Student: The target is a cupin domain-containing protein from Ignavibacteria.

Target sequence: MVKRFYKTLSVNNFRKTSMATNSRHLALEIIGRLAKNEKIESFAAELQNNLQESSEQFLWKTLNKHLDKRDLENEFRSAWMFVLRKNTPSEAHYHPNSTQYTAIIKGDGTCEIGGEKITLQKFDPSMITTLYVIDQGVSHEFFPGDEDLVVLSLHTVAPEELIEINCSLDKKRNYQ

Starting binder: MSQDERQLKAEFAEVSPAMGELFDVLKAEGMSLDNRYNALFDVMELGEGATDDDVDALVDKYRA

Computed backbone of the complex, before any changes:
Amino acid sequence: MVKRFYKTLSVNNFRKTSMATNSRHLALEIIGRLAKNEKIESFAAELQNNLQESSEQFLWKTLNKHLDKRDLENEFRSAWMFVLRKNTPSEAHYHPNSTQYTAIIKGDGTCEIGGEKITLQKFDPSMITTLYVIDQGVSHEFFPGDEDLVVLSLHTVAPEELIEINCSLDKKRNYQ
Amino acid sequence: MSQDERQLKAEFAEVSPAMGELFDVLKAEGMSLDNRYNALFDVMELGEGATDDDVDALVDKYRA
């Protein structure tokens, strides 16, 4: 017999919404709308083609112009597409000034977040585990599989303010 | 326990101790992390007039 403990709990005494829980839910909704935007496939294709002509490990495009105006009335200040070259680690880095909400829309692979190794799953808005939340200062590295990895991300700072610090070289990157 | 699971439990426990306890109860019943999140998010949105049976009905929605 499965023992049920929650019937002895009063969940109706006090309710307040956790700000962190609301942020995760809102990120699912915003990323879900971005992933369905008709231009997303062409942006991904353009970045993938440009990556073939580049020696870079990844390329990016900001997507702020494709957010609803109201999506920027909260803690999210920027949206991004990254395309990471297949079979090429992204190098470990962190963002000292931003919390990152990240979803995979194409490709496969693994990532390491704060020392934890994770098998990446394609974004599904009904599955919170397909939204990867990376707190400020937390080291992360992506390991794309046999396909280029197409990633949508939200950040809590404006595009021109986002700081990236490479963990191995302690180098700073600014995005243009 | 993964970092995601640890963080999600802490977030629900911040809403109320009862929510943190329900998170653990549903885990002990074998409910996946995704389904626990969806169930508890819906429970969190219940109005003040909701009963324990309303909570049970919401949670049952996510029992596969």

All structures and binding outcomes here are computed predictions, not measurements.

What happens with E11F+E14R+E29R+F41A?

Tutor: Binder Glu11 forms a salt bridge with target Arg24, and binder Phe41 rests against target Thr21 and His25; the other two make marginal contact. By the model, this candidate is less likely to bind, so the start remains the incumbent. The binder shifts, with its Phe11 and Ala41 meeting target Met19. Losing the salt bridge may contribute.

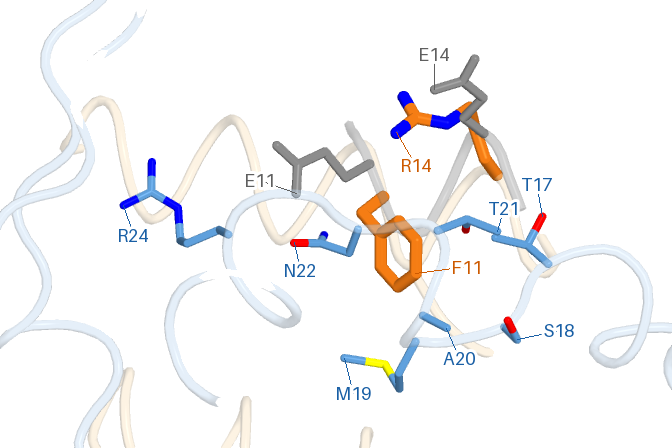
E11F+E14R near target Thr17, Met19 and Arg24, with old side chains gray, new ones orange and target residues blue. The close-ups each come from a single predicted structure, whose polar contacts are dashed; the description keeps to bonds found in a majority of the models.

Student: And Q7L+A18M+D52S?

Tutor: Binder Gln7 hydrogen-bonds to target Arg24 and Asp135, while binder Ala18 touches target Leu9. The predicted chance of binding hardly moves, and the incumbent stays. Binder Leu7 loses those bonds, perhaps offset by Ser52 meeting target Tyr6.

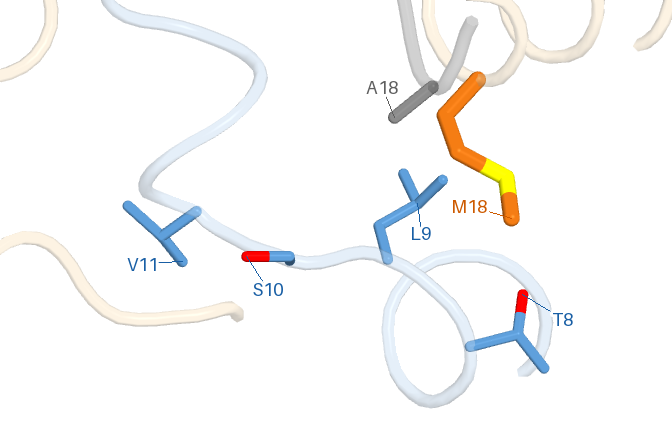
A18M beside target Leu9.

Student: What about S2K+V15Y+V25I?

Tutor: The original residues lie near target Glu116, Ser18 and Phe5, respectively. The model finds binding about as likely, so none is kept. Binder Lys2 bonds to target Glu116 and binder Tyr15 reaches target Phe14, but position 25 loses contact.

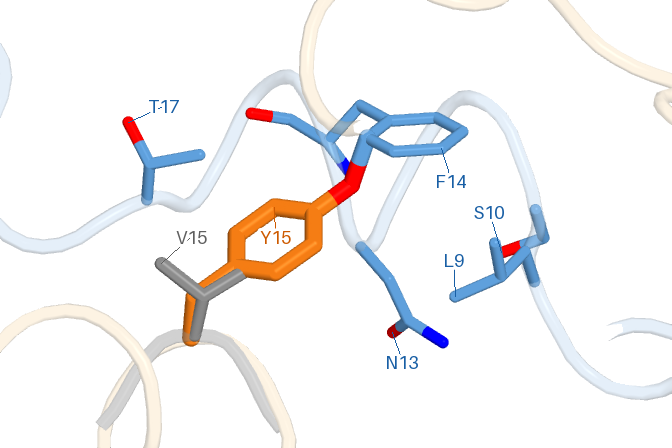
V15Y near target Phe14, with the old binder laid onto the new pose.

Student: What does Q3M do?

Tutor: Binder Gln3 makes a backbone hydrogen bond with target Glu116. This candidate is more likely to bind, by the model, and becomes the incumbent. Methionine keeps that bond and adds a plausibly helpful hydrophobic contact with target Ile113. Binder Arg6 also gains a salt bridge to target Glu116, and binder Gln7 a bond to target Val133's backbone.

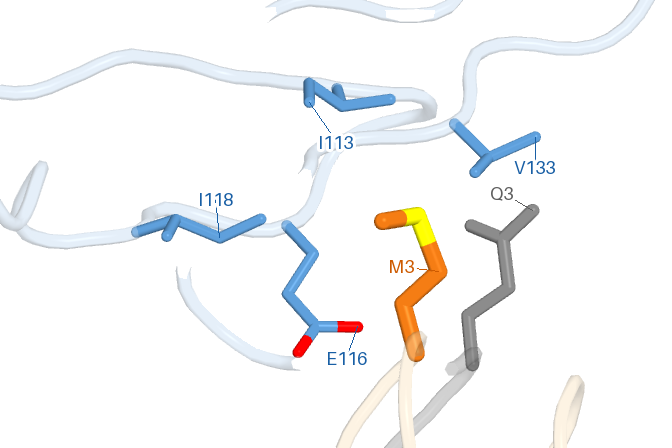
Q3M among target Ile113, Glu116 and Val133.

Student: How about E11Q+E14R+L22M+L33F?

Tutor: Binder Glu11 pairs with target Arg24; the others touch target Ser18, Tyr6, Leu9 and Thr129. Binding becomes far less likely in the model. The binder cannot be placed reliably, so there are no contacts to explain why.

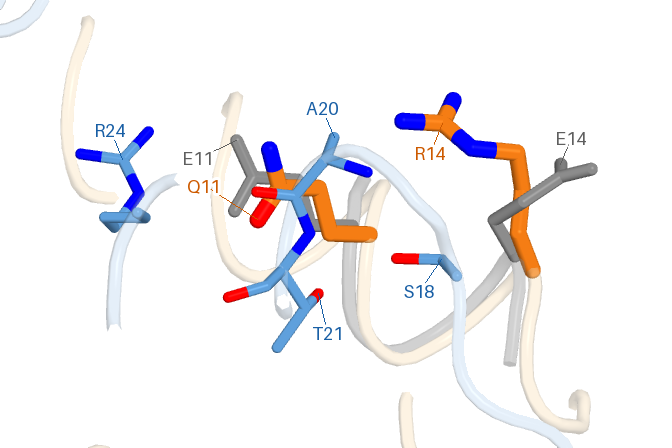
E11Q+E14R near target Ser18 and Arg24, with the candidate laid onto the incumbent's pose.

Student: And Q7W?

Tutor: Binder Gln7 bonds to target Arg24 and Val133. The model rates this candidate far less likely to bind. Tryptophan only grazes both, and the binder's contact with target Ile113 and salt bridge to Glu116 disappear. The bulky ring probably fits this polar site poorly.

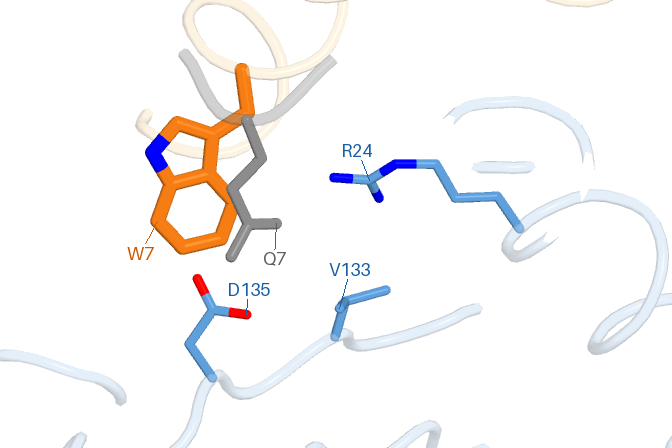
Q7W beside target Arg24, Val133 and Asp135.

Student: What comes of L22I?

Tutor: Binder Leu22 lies against target Tyr6 and Leu9. Predicted binding is about as likely as before, and the incumbent stands. Isoleucine, similarly hydrophobic, retains the tyrosine contact.

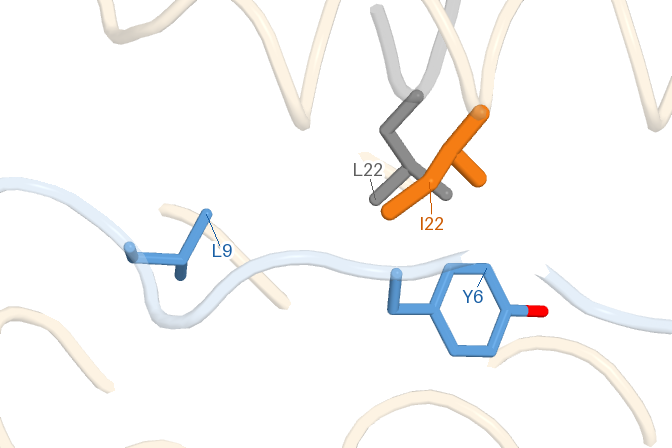
L22I beside target Tyr6 and Leu9.

Student: And E11F alone?

Tutor: Binder Glu11 touches target Ala20 and pairs with target Arg24. By the model, binding is far less likely. Phenylalanine meets target Thr21 and Asn22, while binder Met3 and Arg6 lose their hold. Binder Asp4 takes over the salt bridge, suggesting that the position of the charge matters.

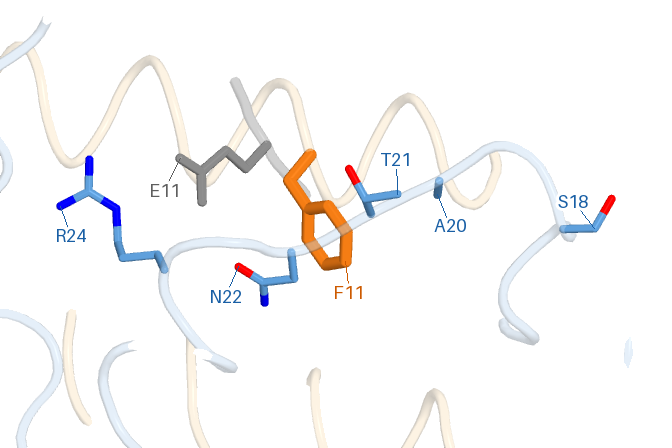
E11F near target Thr21, Asn22 and Arg24.

Student: How does D4Q+L22I+E29R fare?

Tutor: Binder Asp4 just brushes target Thr129, while binder Leu22 and, faintly, Glu29 touch target Tyr6. The model makes this candidate more likely to bind, and all three mutations carry forward. Binder Gln4 bonds to target Thr129's backbone and lies against target Tyr132. That is a plausible cause, since L22I alone changes little, but D4Q is not isolated.

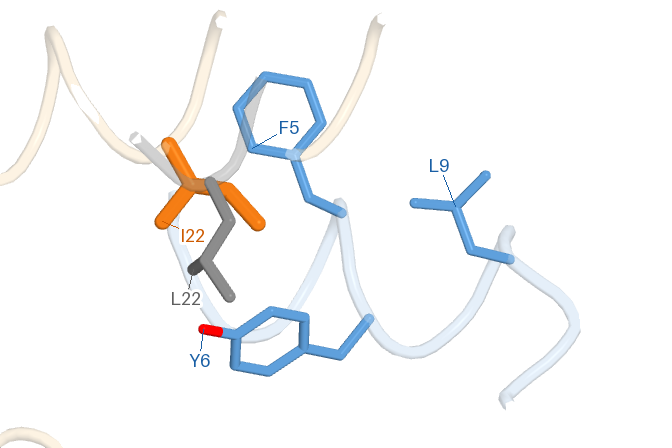
L22I among target Phe5, Tyr6 and Leu9.

Student: What about R6Q+Q7L+V15T?

Tutor: Binder Arg6 pairs with target Glu116, binder Gln7 bonds to target Arg24 and Val133, and binder Val15 touches target Thr17. Binding is predicted to be far less likely. Those polar links vanish, along with binder Gln4's contacts. Q7L is tolerated in an earlier combination, so its cost may depend on its surroundings.

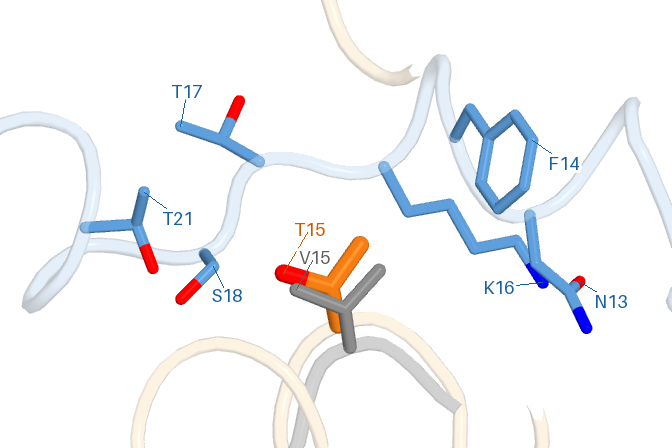
V15T near target Phe14 and Thr17.

Student: And F12V+V43L+A50L?

Tutor: Binder Phe12 skims target Thr21, binder Val43 touches target Phe14, and binder Ala50 has no lasting partner. The modelled likelihood of binding stays level, leaving the incumbent in place. The pose moves, and new contacts with target Met19 may balance those lost.

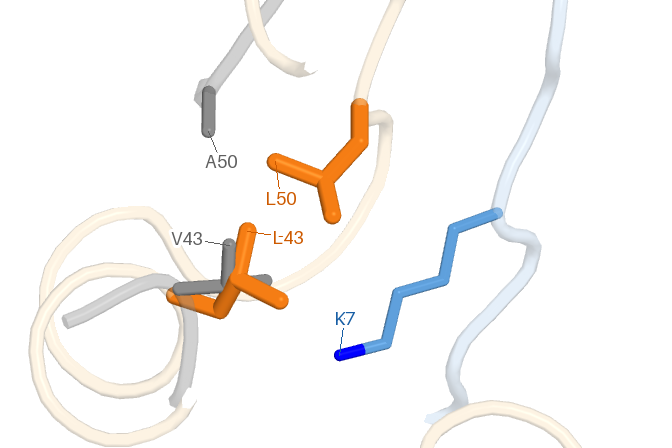
A50L+V43L with target Lys7, the old binder laid onto the new pose.

Student: What follows from M19I+D34T+G47W+D53H?

Tutor: Binder Met19 touches target Phe14, and binder Asp34 hydrogen-bonds to target Ile128 and Thr129; the others lack steady contacts. This candidate is less likely to bind, says the model. The pose shifts, binder Ile19 disengages and Thr34 loses the bonds. Aspartate's carboxylate probably suits the target backbone there better.

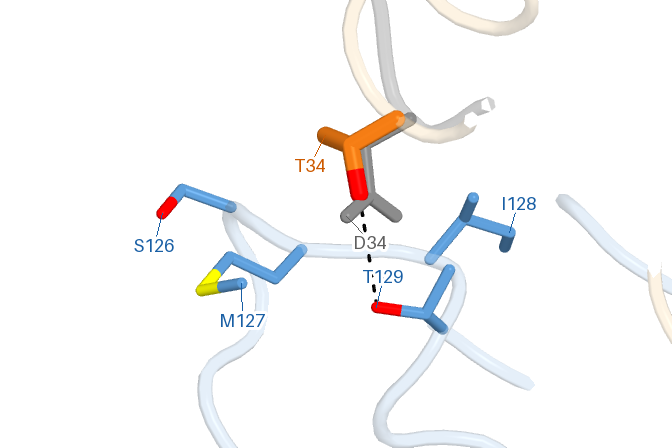
D34T beside target Met127, Ile128 and Thr129.

Student: And Q4D+I22L+A39F+F41H?

Tutor: Binder Gln4 holds target Thr129 and Tyr132, binder Ile22 meets target Phe5 and Tyr6, and binder Phe41 meets target Thr21 and His25. Binding comes out less likely in the model. The binder shifts, its Phe39 reaching target Val2. Its Asp4 gives up glutamine's backbone bond, a possible cause.

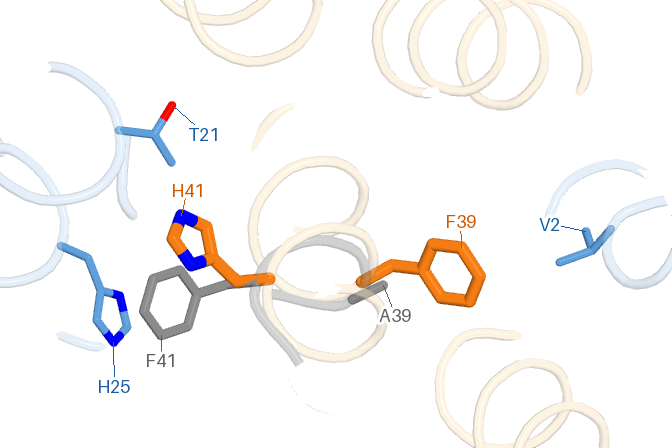
F41H+A39F with target Val2, Thr21 and His25.

Student: How about L8I+L33F+A50G?

Tutor: Binder Leu8 rests on target Arg24, and binder Leu33 on target Thr129. The model judges binding far less likely. Both replacements keep their partners and add target Ile128, so the contacts do not explain the drop.

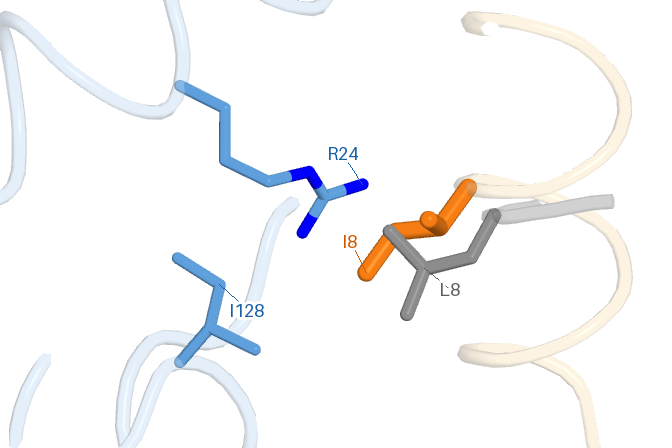
L8I near target Arg24 and Ile128.

Student: What does Q7N+E11Q+E21V+D56S do?

Tutor: Binder Gln7 and Glu11 both engage target Arg24; the others make little or no contact. By the model, this candidate is far less likely to bind. Binder Asn7 loses its hydrogen bonds, and Gln11 trades the salt bridge for a hydrogen bond. Shorter reach and lost charge could both matter.

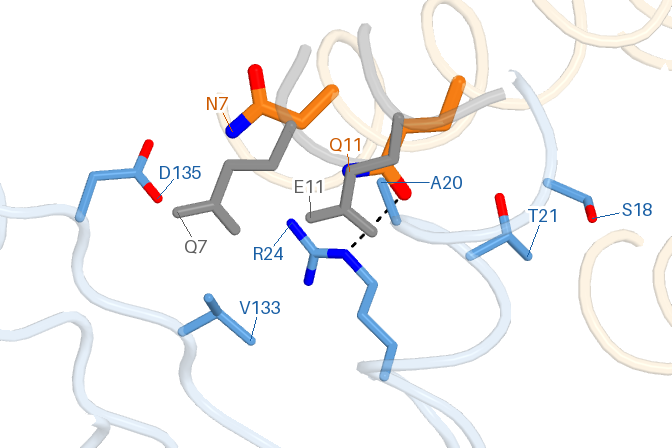
E11Q+Q7N near target Ala20, Arg24 and Val133.

Student: And E21D+Y37V+L40M?

Tutor: Of these, only binder Tyr37 has a steady partner, target Ile128. The predicted chance of binding falls sharply. Valine keeps that contact, but the pose changes. The larger ring may help seat the binder, though the cause is uncertain.

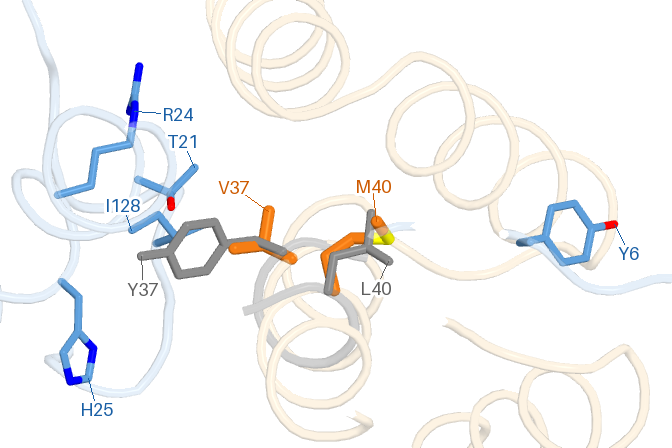
Y37V+L40M with target His25 and Ile128.

Student: What about F41H alone?

Tutor: Binder Phe41 sits against target Thr21 and His25. The model finds binding about equally likely, so the incumbent stays. Histidine hydrogen-bonds to target His25, perhaps compensating for the lost threonine contact.

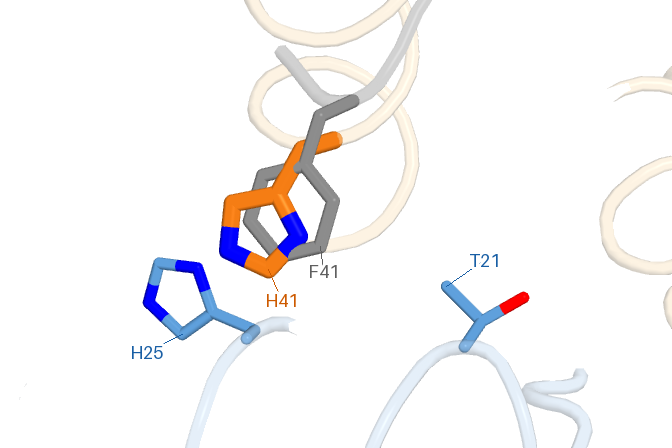
F41H beside target Thr21 and His25.

Student: And A39F+L40F+F41H+E45K?

Tutor: Among these, only binder Phe41 steadily touches the target, at Thr21 and His25. This candidate is more likely to bind, by the model, and takes over as incumbent. In a shifted pose, binder Phe39, Phe40 and Ile22 gather around target Phe14. Burying that ring is a plausible reason, but no single mutation can take the credit.

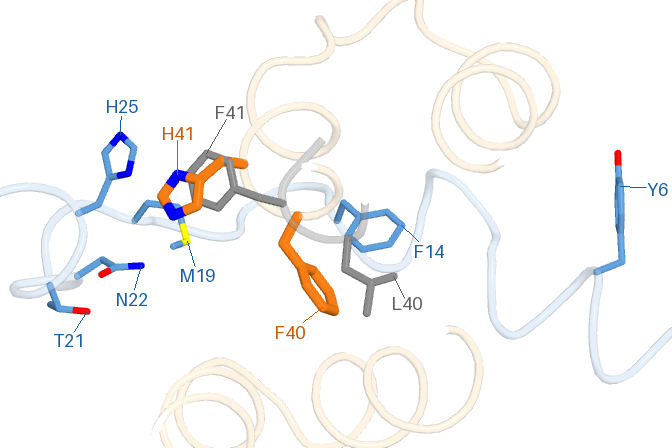
F41H+L40F with target Phe14 and His25.

Student: Which design is best overall?

Tutor: This incumbent, carrying Q3M+D4Q+L22I+E29R+A39F+L40F+F41H+E45K. The model rates it far more likely to bind than the start and is confident in its interface.

Final binder: MSMQERQLKAEFAEVSPAMGEIFDVLKARGMSLDNRYNFFHDVMKLGEGATDDDVDALVDKYRA

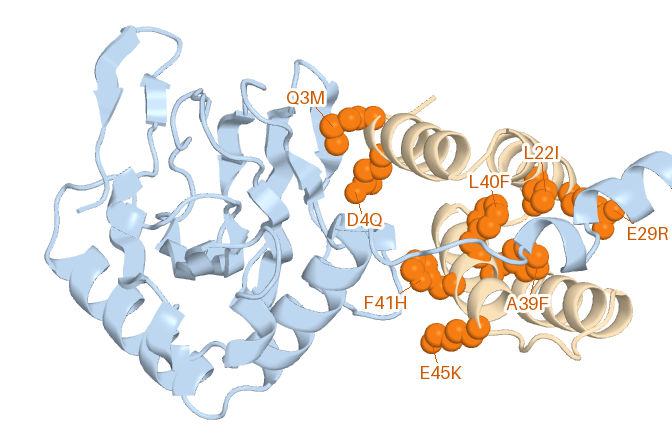
The final complex, with the target pale blue, the binder pale orange and side chains that differ from the start as orange spheres.

Student: What does this target want from a binder?

Tutor: On the binder's first helix, the predictions favor hydrophobic Met3 against target Ile113, a glutamine at 7 bonding to target Arg24 and Val133, and a negative charge at 11 facing target Arg24. Single mutations support these choices.

With support only from combinations, they favor binder Gln4 and Asp34 bonding around target Thr129, binder Arg6 pairing with target Glu116, and binder Tyr37 beside target His25 and Ile128. They also favor hydrophobic side chains at binder positions 19, 22, 39 and 40 around target Phe14. Binder position 41 accepts phenylalanine or histidine.

The predictions argue against bulky aromatics at binder positions 7 and 11 and, more tentatively, against neutralizing the binder's Glu11, replacing its Asp34 or shrinking its Tyr37.